Biochemist: The target is an HPt domain-containing protein from Marispirochaeta aestuarii: METPFNQSMLQEIYEGDTDLFMELMEMVQNRVFDDMEEIRTLIRRNEHRQLRHKVHQTKSMLVSIAAGPSVSAAENLEAAVREGRDAEYSSLFSSLVFEIRALIAYYKEGNWRSHF

The starting antibody Fv is: VH: DVQLQESGPSLVKPSQTLSLTCSVTGDSKSSGRWSWIRKFPGNRLEYMGYVSYRDRIYYNPSLKSRISITRDTSKNQYYLDLNSVTTEDTATYYCANRRTEYWGQGTLVTVSA VL: DIVLTQSPATLSVTPGNSVSLSCRASQSVLVFLHWYQQKSHESPRLLIKFALLPESGIPSRFSGSGSGTDFTLSINSVETEDFGMYFCQQALSPDRTFGGGTKLEIK

This is the structural model for those sequences.
Amino acid sequence: METPFNQSMLQEIYEGDTDLFMELMEMVQNRVFDDMEEIRTLIRRNEHRQLRHKVHQTKSMLVSIAAGPSVSAAENLEAAVREGRDAEYSSLFSSLVFEIRALIAYYKEGNWRSHF
Amino acid sequence: DVQLQESGPSLVKPSQTLSLTCSVTGDSKSSGRWSWIRKFPGNRLEYMGYVSYRDRIYYNPSLKSRISITRDTSKNQYYLDLNSVTTEDTATYYCANRRTEYWGQGTLVTVSA
Amino acid sequence: DIVLTQSPATLSVTPGNSVSLSCRASQSVLVFLHWYQQKSHESPRLLIKFALLPESGIPSRFSGSGSGTDFTLSINSVETEDFGMYFCQQALSPDRTFGGGTKLEIK
Repeated sequence: METPFNQSMLQEIYEGDTDLFMELMEMVQNRVFDDMEEIRTLIRRNEHRQLRHKVHQTKSMLVSIAAGPSVSAAENLEAAVREGRDAEYSSLFSSLVFEIRALIAYYKEGNWRSHF
Repeated sequence: DVQLQESGPSLVKPSQTLSLTCSVTGDSKSSGRWSWIRKFPGNRLEYMGYVSYRDRIYYNPSLKSRISITRDTSKNQYYLDLNSVTTEDTATYYCANRRTEYWGQGTLVTVSA
Repeated sequence: DIVLTQSPATLSVTPGNSVSLSCRASQSVLVFLHWYQQKSHESPRLLIKFALLPESGIPSRFSGSGSGTDFTLSINSVETEDFGMYFCQQALSPDRTFGGGTKLEIK
């Protein structure tokens, strides 16, 4: 299994500043699950334009913390929304939620520090 | 906390080299990146470039042939050289840390005949 | 090159009122967008980093929003010490481009 963070991207963005990374991770933790509930609601209501925007915003936040697997899951959902592949939304959203939870669990364990 | 202070001449003649020093005190930064930024009359800011602790360098392409940013780690000092200045280089020059959280006070440099 | 366009160029406000300052990027900068305040004769002061995250010690009346290309700095209940210049800066590319600024002045 890949680690939830892309090491080379972490080093490029943060350049060893773990305090800054921790500040961004705090922002992500405070927002990301509310974002996931909003995405779930938009999928259920079939609101494609708003769903497209919200998935894109979530992806941008995940890129800022170099969350490789979560970014890939968000890209897959974003592409499905862009192409109108409605049958895939629920499955791709579940994959995104899974990767975000794995990311946060890994972060709380502290082993991410080895990437700095 | 970190303190930054710019020093150098306040007046430079056209075609000369503008040379400024940034002195850093309060905390040593072994992995830091130090930037130069300038503010023109009319409140336009321009990011000029940086040097890092491993001497990685970035120069703004608009200045690339004229700019040199260097450091002396033993003195905790960072230097800006801007060659062949014109009156358009008149600005307040700032040094700042990697995140631009801490800025020096700035030094006004006038380029005039 | 990433160009940042700030609007309006000047914003006149009576203290106590709320304002929003706009920064638009010519291409996506994700959340890599910072906001600065610069008062007369002072150095720039970092207010909001990564579009959303207030710097330590910044009053709670300042907030940031947006991602991608459209960003907003909001000031709830402007105070007299808030007048001055406000700049956005993208931090996605090494150019670290600044916007042209918005002057916040007393009405």

Where does it sit?

Structural biologist: On a mostly helical face, where hydrophobic I13, L20, L24 and V63 lie near acidic E15, D17 and E23. Heavy-chain arginines meet E15 and D17, while the light chain covers the hydrophobic patch and reaches E23. Numbering is sequential along each chain, and residues without "heavy" or "light" are the target's. All structures and outcomes here come from a prediction model, so real binding may differ. Each variant is compared with the template, the best design so far.

Biochemist: Light K49, in the framework, forms a salt bridge with E23. Is light K49I predicted to engage the target more strongly?

Structural biologist: No, about as strongly, and the template stays. Isoleucine cannot pair with a carboxylate, but the variant has no reliable pose, so I cannot say why that costs so little.

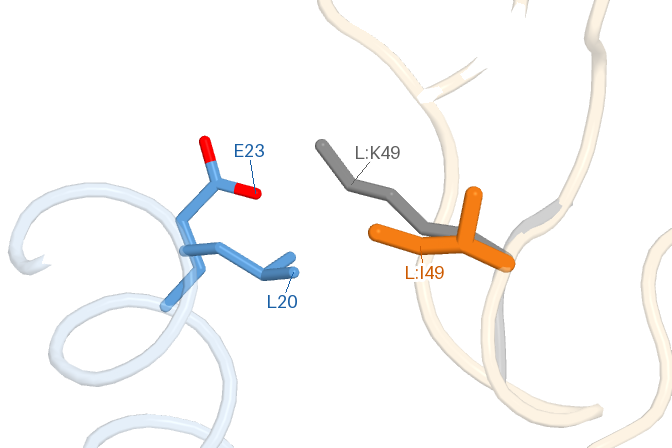
Light K49I laid onto the earlier pose near L20 and E23, with the old side chain gray, the new one orange and target residues blue. Only one of the repeated predictions is pictured each time, with dashes for its possible hydrogen bonds; the discussion ignores those that don't recur across predictions.

Biochemist: Light F32 in CDR-L1 rests on I13, and light F50 in CDR-L2 on L20 and L24. Is light F32W with light K49R and F50V a predicted downgrade?

Structural biologist: Yes, a downgrade, with an uncertain pose. Resizing both rings may spoil the hydrophobic fit, though no single replacement can be blamed.

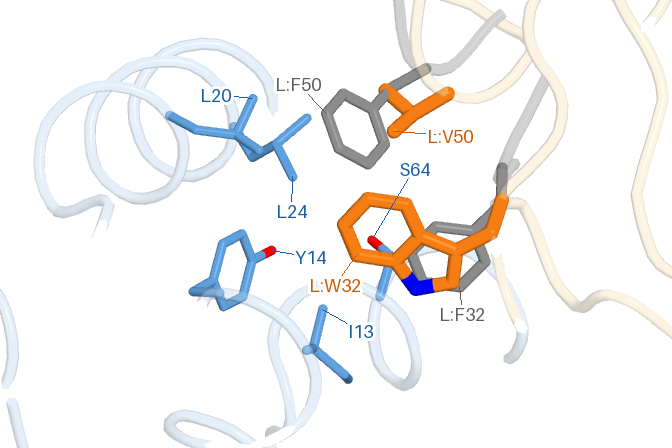
Light F32W and F50V with I13, Y14, L20, L24 and S64.

Biochemist: Heavy Y53 in CDR-H2 has no steady target contact. Weaker or stronger in the model: heavy Y53K?

Structural biologist: Stronger, and it becomes the template. The lysine makes no steady contact either, but the pose shifts. Light F50 now leans on E23 in place of light L53, heavy R33 loses its salt bridge to E15, and heavy E101 comes near the like-charged E23. Added positive charge may suit this acidic site, but the contacts don't explain the gain.

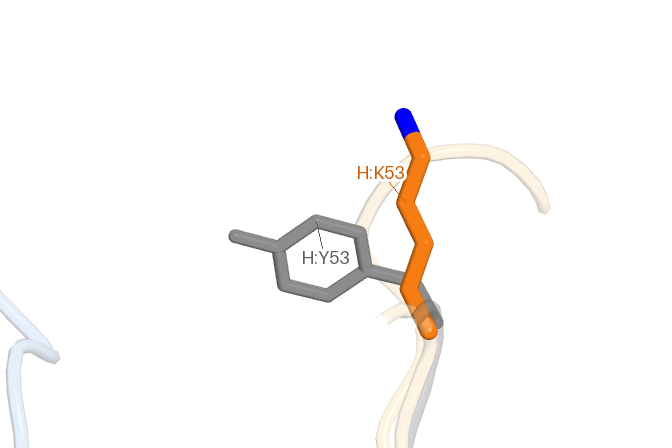
Heavy Y53K, with the old binder laid onto the new pose and no target residue close enough to draw.

Biochemist: Light K49 pairs with E23, light F50 covers L20, E23 and L24, and light L52 touches R31. Does predicted binding improve with light K49A, F50H and L52E?

Structural biologist: No, it declines sharply, and no trustworthy pose emerges. Removing a salt bridge while making two hydrophobic side chains polar probably strips too much from CDR-L2 and its flank.

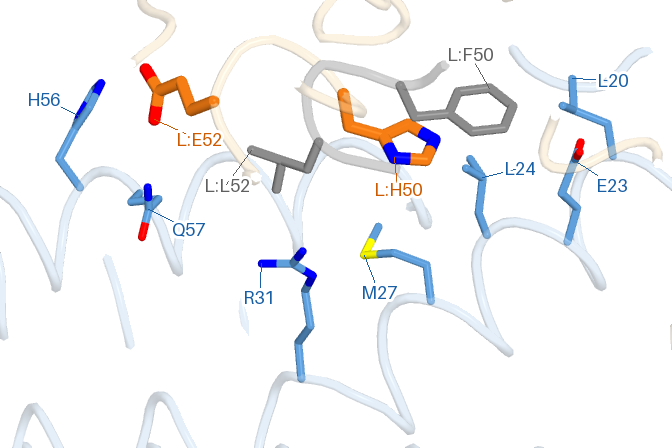
Light F50H and L52E with nearby residues including L20, E23, L24 and R31.

Biochemist: Heavy R99 in CDR-H3 pairs with D17, and light F32 contacts I13 and S64. Should heavy R99Y with light F32L engage more strongly?

Structural biologist: No, the prediction is less strongly. In a shifted pose, the tyrosine hydrogen-bonds to the backbone of I13 and Y14 and lies against Y14 and L20, while the leucine only grazes S64. Those new contacts apparently cannot make up for the lost charge pair and ring.

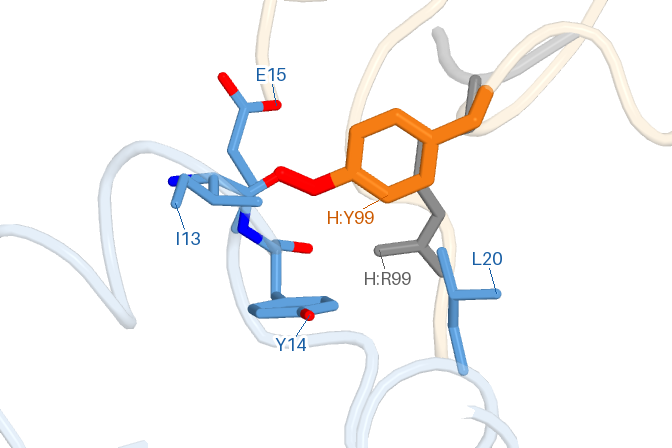
Heavy R99Y near I13, Y14, E15 and L20, with the old binder laid onto the new pose.

Biochemist: Light L52 sits against R31. Would the model call light L52K alone a downgrade?

Structural biologist: Yes, a large one, with no dependable pose. Lysine could repel R31, but glutamate here was also part of a poor variant, so losing the hydrophobic leucine may matter more than the sign of the charge.

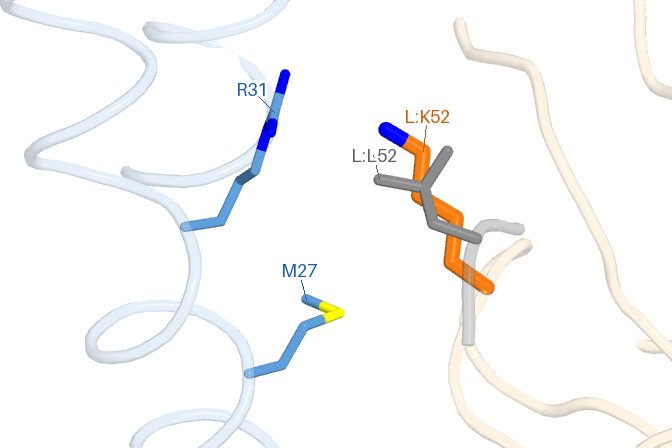
Light L52K with M27 and R31.

Biochemist: Light V31 makes a backbone hydrogen bond to S64, and light P94 in CDR-L3 has no steady contact. Is light V31I with light P94K predicted weaker or stronger?

Structural biologist: Stronger, and both carry forward. The isoleucine nestles against S60 and S64, and the lysine forms a salt bridge with E15. Fuller packing, the new charge pair or both could be responsible.

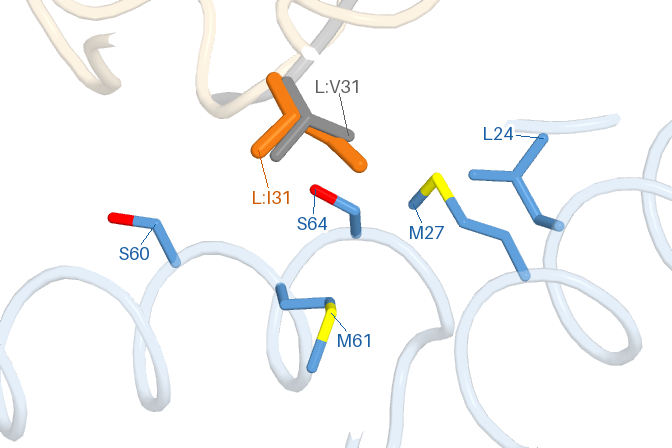
Light V31I with L24, M27, S60, M61 and S64.

Biochemist: Heavy E101 in CDR-H3 lies close to E23, acid beside acid. Does heavy E101Y improve computed binding?

Structural biologist: Yes, greatly, making it the new template. The tyrosine lies against E23 and hydrogen-bonds to it. Heavy R98 switches its salt bridge from D17 to E23, and light I31 gains M27 and M61. The likely reason is that a repulsion gives way to a favorable contact, letting neighboring residues settle in.

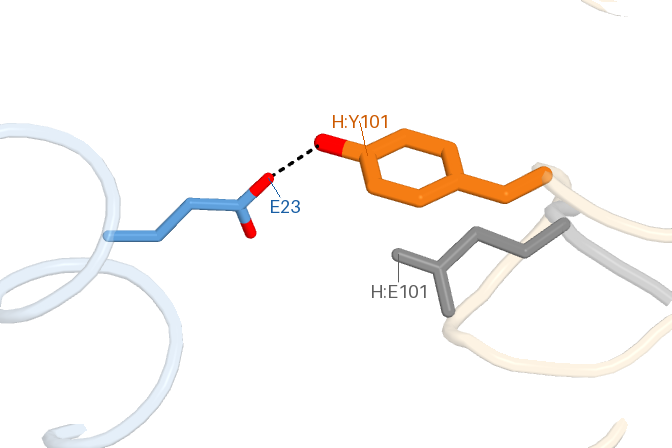
Heavy E101Y with E23.

Biochemist: Heavy R99 now touches L20 and pairs with E23, which heavy Y101 also holds. Is heavy R99P with heavy Y101E expected to engage more strongly?

Structural biologist: No, far less strongly. Neither new residue keeps a steady contact, light I31 loses L24 and M27, and light K94 loses E15. The reversion gives up the tyrosine's benefit, and proline may add harm by removing a charge and constraining the loop.

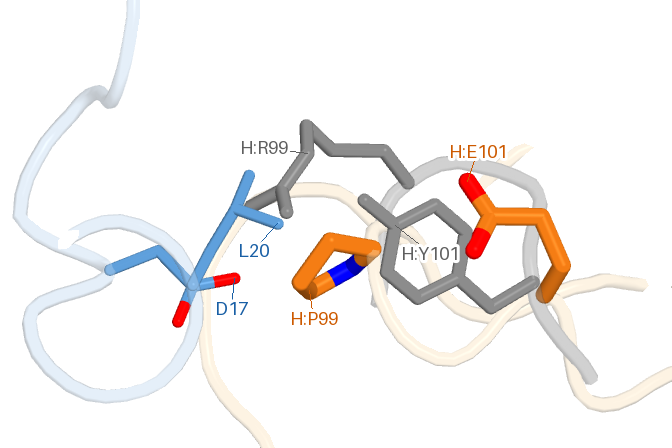
Heavy R99P and Y101E near D17 and L20, with the old binder laid onto the new pose.

Biochemist: Heavy I57 in CDR-H2 makes no steady contact. Should heavy I57T count as a predicted downgrade?

Structural biologist: No, essentially a lateral move, so the template stays. The threonine also stays off the target, which probably explains the tolerance. Heavy R98 returns from E23 to D17, and light I31 loses M27.

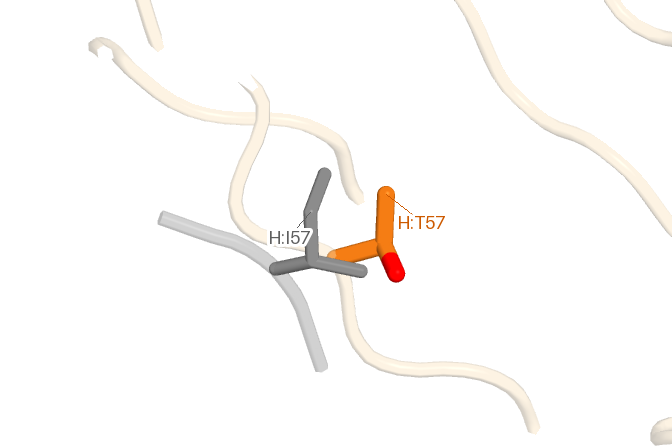
Heavy I57T, with no target residue close enough to draw.

Biochemist: Light L30 in CDR-L1 rests on V63. Weaker or stronger, as modelled: light L30K?

Structural biologist: Much weaker. The lysine still touches V63, but the pose moves, and heavy Y101 loses its packing on E23, light I31 on L24 and light F32 on Y14. A charge seems ill suited to this hydrophobic spot, however acidic the site is elsewhere.

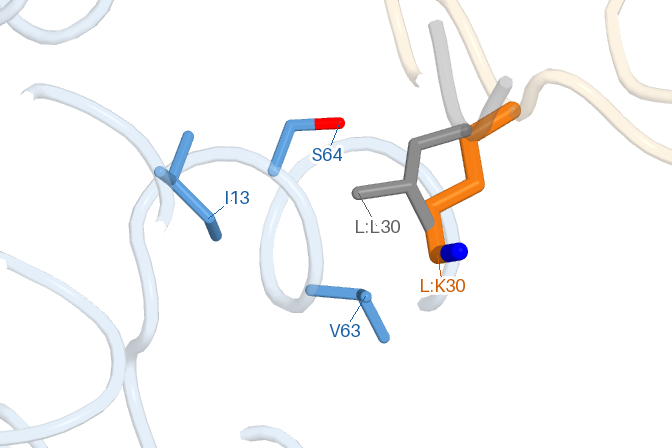
Light L30K with I13, V63 and S64.

Biochemist: Heavy R33 in CDR-H1 brushes D17, heavy R98 pairs with E23, and light I31 contacts L24, M27, S60, M61 and S64. Does predicted binding improve with heavy R33Y, heavy R98K and light I31R?

Structural biologist: No, it declines steeply. The tyrosine lies against D17, but the lysine hardly reaches E23, and the arginine trades all that packing for a hydrogen bond to the backbone of Q57. Heavy R99 also loses E23. I suspect both the lost hydrophobic fit and the lost salt bridges, but cannot separate them.

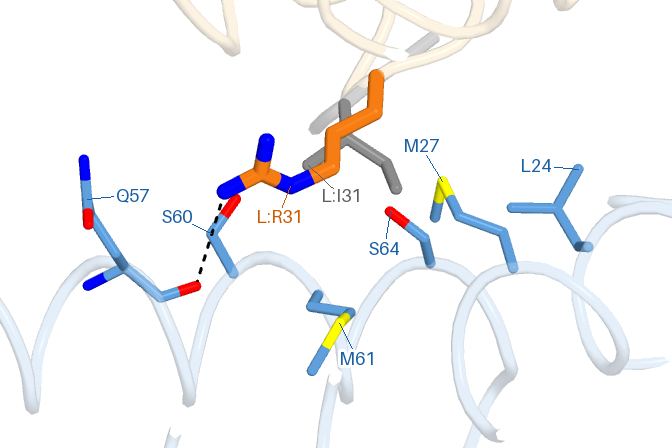
Light I31R with L24, M27, Q57, S60, M61 and S64.

Biochemist: Light F32 contacts I13, Y14, L24 and S64, and light L53 in CDR-L2 touches M27. Will light F32R with light L53F engage more strongly in the model?

Structural biologist: No, much less strongly. The pose shifts, and the arginine only skims I13 and L20. The new phenylalanine reaches M27, R31 and M61, but light I31 and L52 lose M27, and heavy R98 loses E23. Either the charge on the hydrophobic patch or crowding around M27 could be the cause.

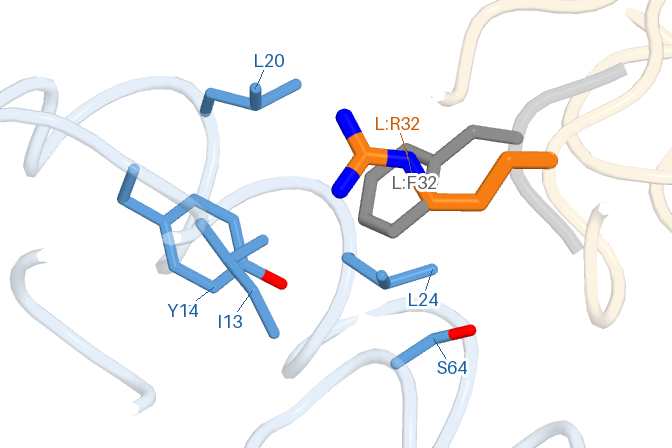
Light F32R with I13, Y14, L20, L24 and S64.

Biochemist: Light L53 touches M27, while heavy R56 in CDR-H2 and light D95 in CDR-L3 have no steady contacts. Is heavy R56S with light L53A and D95P a predicted downgrade?

Structural biologist: No, an upgrade, and all three enter the template. Alanine still touches M27, and the serine and proline stay off the target. The contacts offer no explanation, although proline might steady the loop beside light K94.

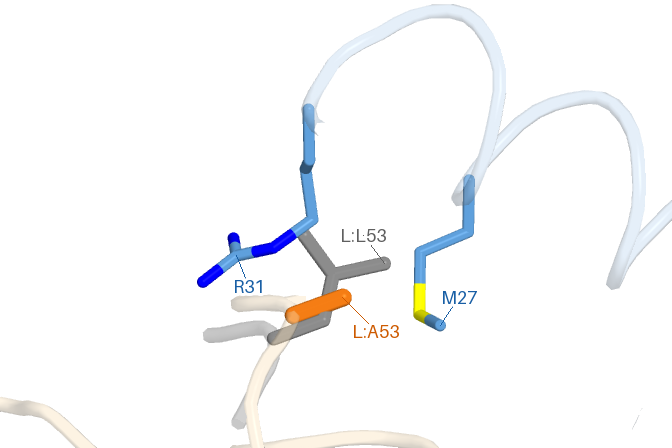
Light L53A with M27 and R31.

Biochemist: Heavy Y50 in CDR-H2 just grazes E15. Is heavy Y50I predicted weaker or stronger?

Structural biologist: Neither, so the template stands. The isoleucine has no steady contact, and heavy R33 loses its salt bridge to E15, which suggests that both contacts are peripheral.

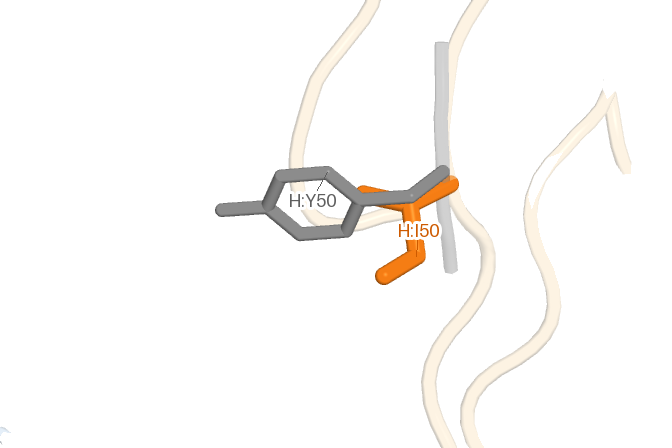
Heavy Y50I, with the old binder laid onto the new pose and no target residue close enough to draw.

Biochemist: Which design is best overall?

Structural biologist: The one with heavy Y53K, R56S and E101Y and light V31I, L53A, P94K and D95P. It is predicted to bind far better than the start, with a confidently modelled interface: VH: DVQLQESGPSLVKPSQTLSLTCSVTGDSKSSGRWSWIRKFPGNRLEYMGYVSKRDSIYYNPSLKSRISITRDTSKNQYYLDLNSVTTEDTATYYCANRRTYYWGQGTLVTVSA VL: DIVLTQSPATLSVTPGNSVSLSCRASQSVLIFLHWYQQKSHESPRLLIKFALAPESGIPSRFSGSGSGTDFTLSINSVETEDFGMYFCQQALSKPRTFGGGTKLEIK

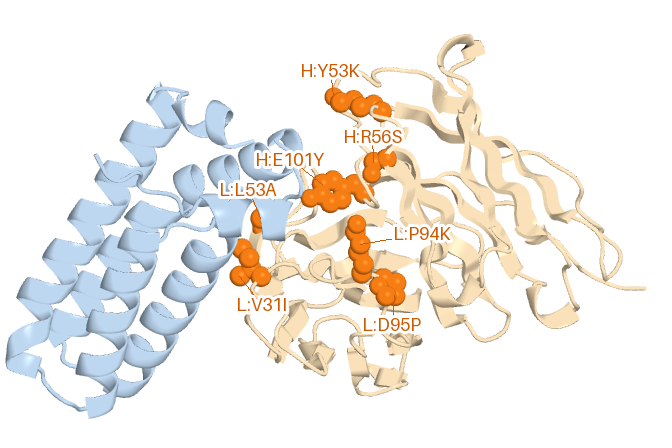
The final complex, with the target pale blue, the binder pale orange and side chains that differ from the start as orange spheres.

Biochemist: So what does this target want from a binder?

Structural biologist: The predictions favor hydrophobic light-chain residues on the hydrophobic patch: light L30 on V63, light I31 among L24, M27 and M61, and the rings of light F32 on I13 and Y14 and light F50 on L20 and L24. They also favor keeping leucine at light 52, while alanine suffices at light 53.

The acidic residues call for basic side chains and hydrogen-bond donors. Heavy R98, R99 and Y101 and light K49 surround E23, heavy R99 also reaches D17, and heavy R33 and light K94 meet E15. Heavy 50 and 57 appear tolerant.

The clearest things to avoid are an acid at heavy 101 and lysine at light 30 or 52. Arginine at light 31 or 32, or giving up the CDR-H3 arginines, also looks unfavorable, though those replacements appear only in combinations. In these predictions, positive charge belongs opposite the carboxylates and away from the hydrophobic patch.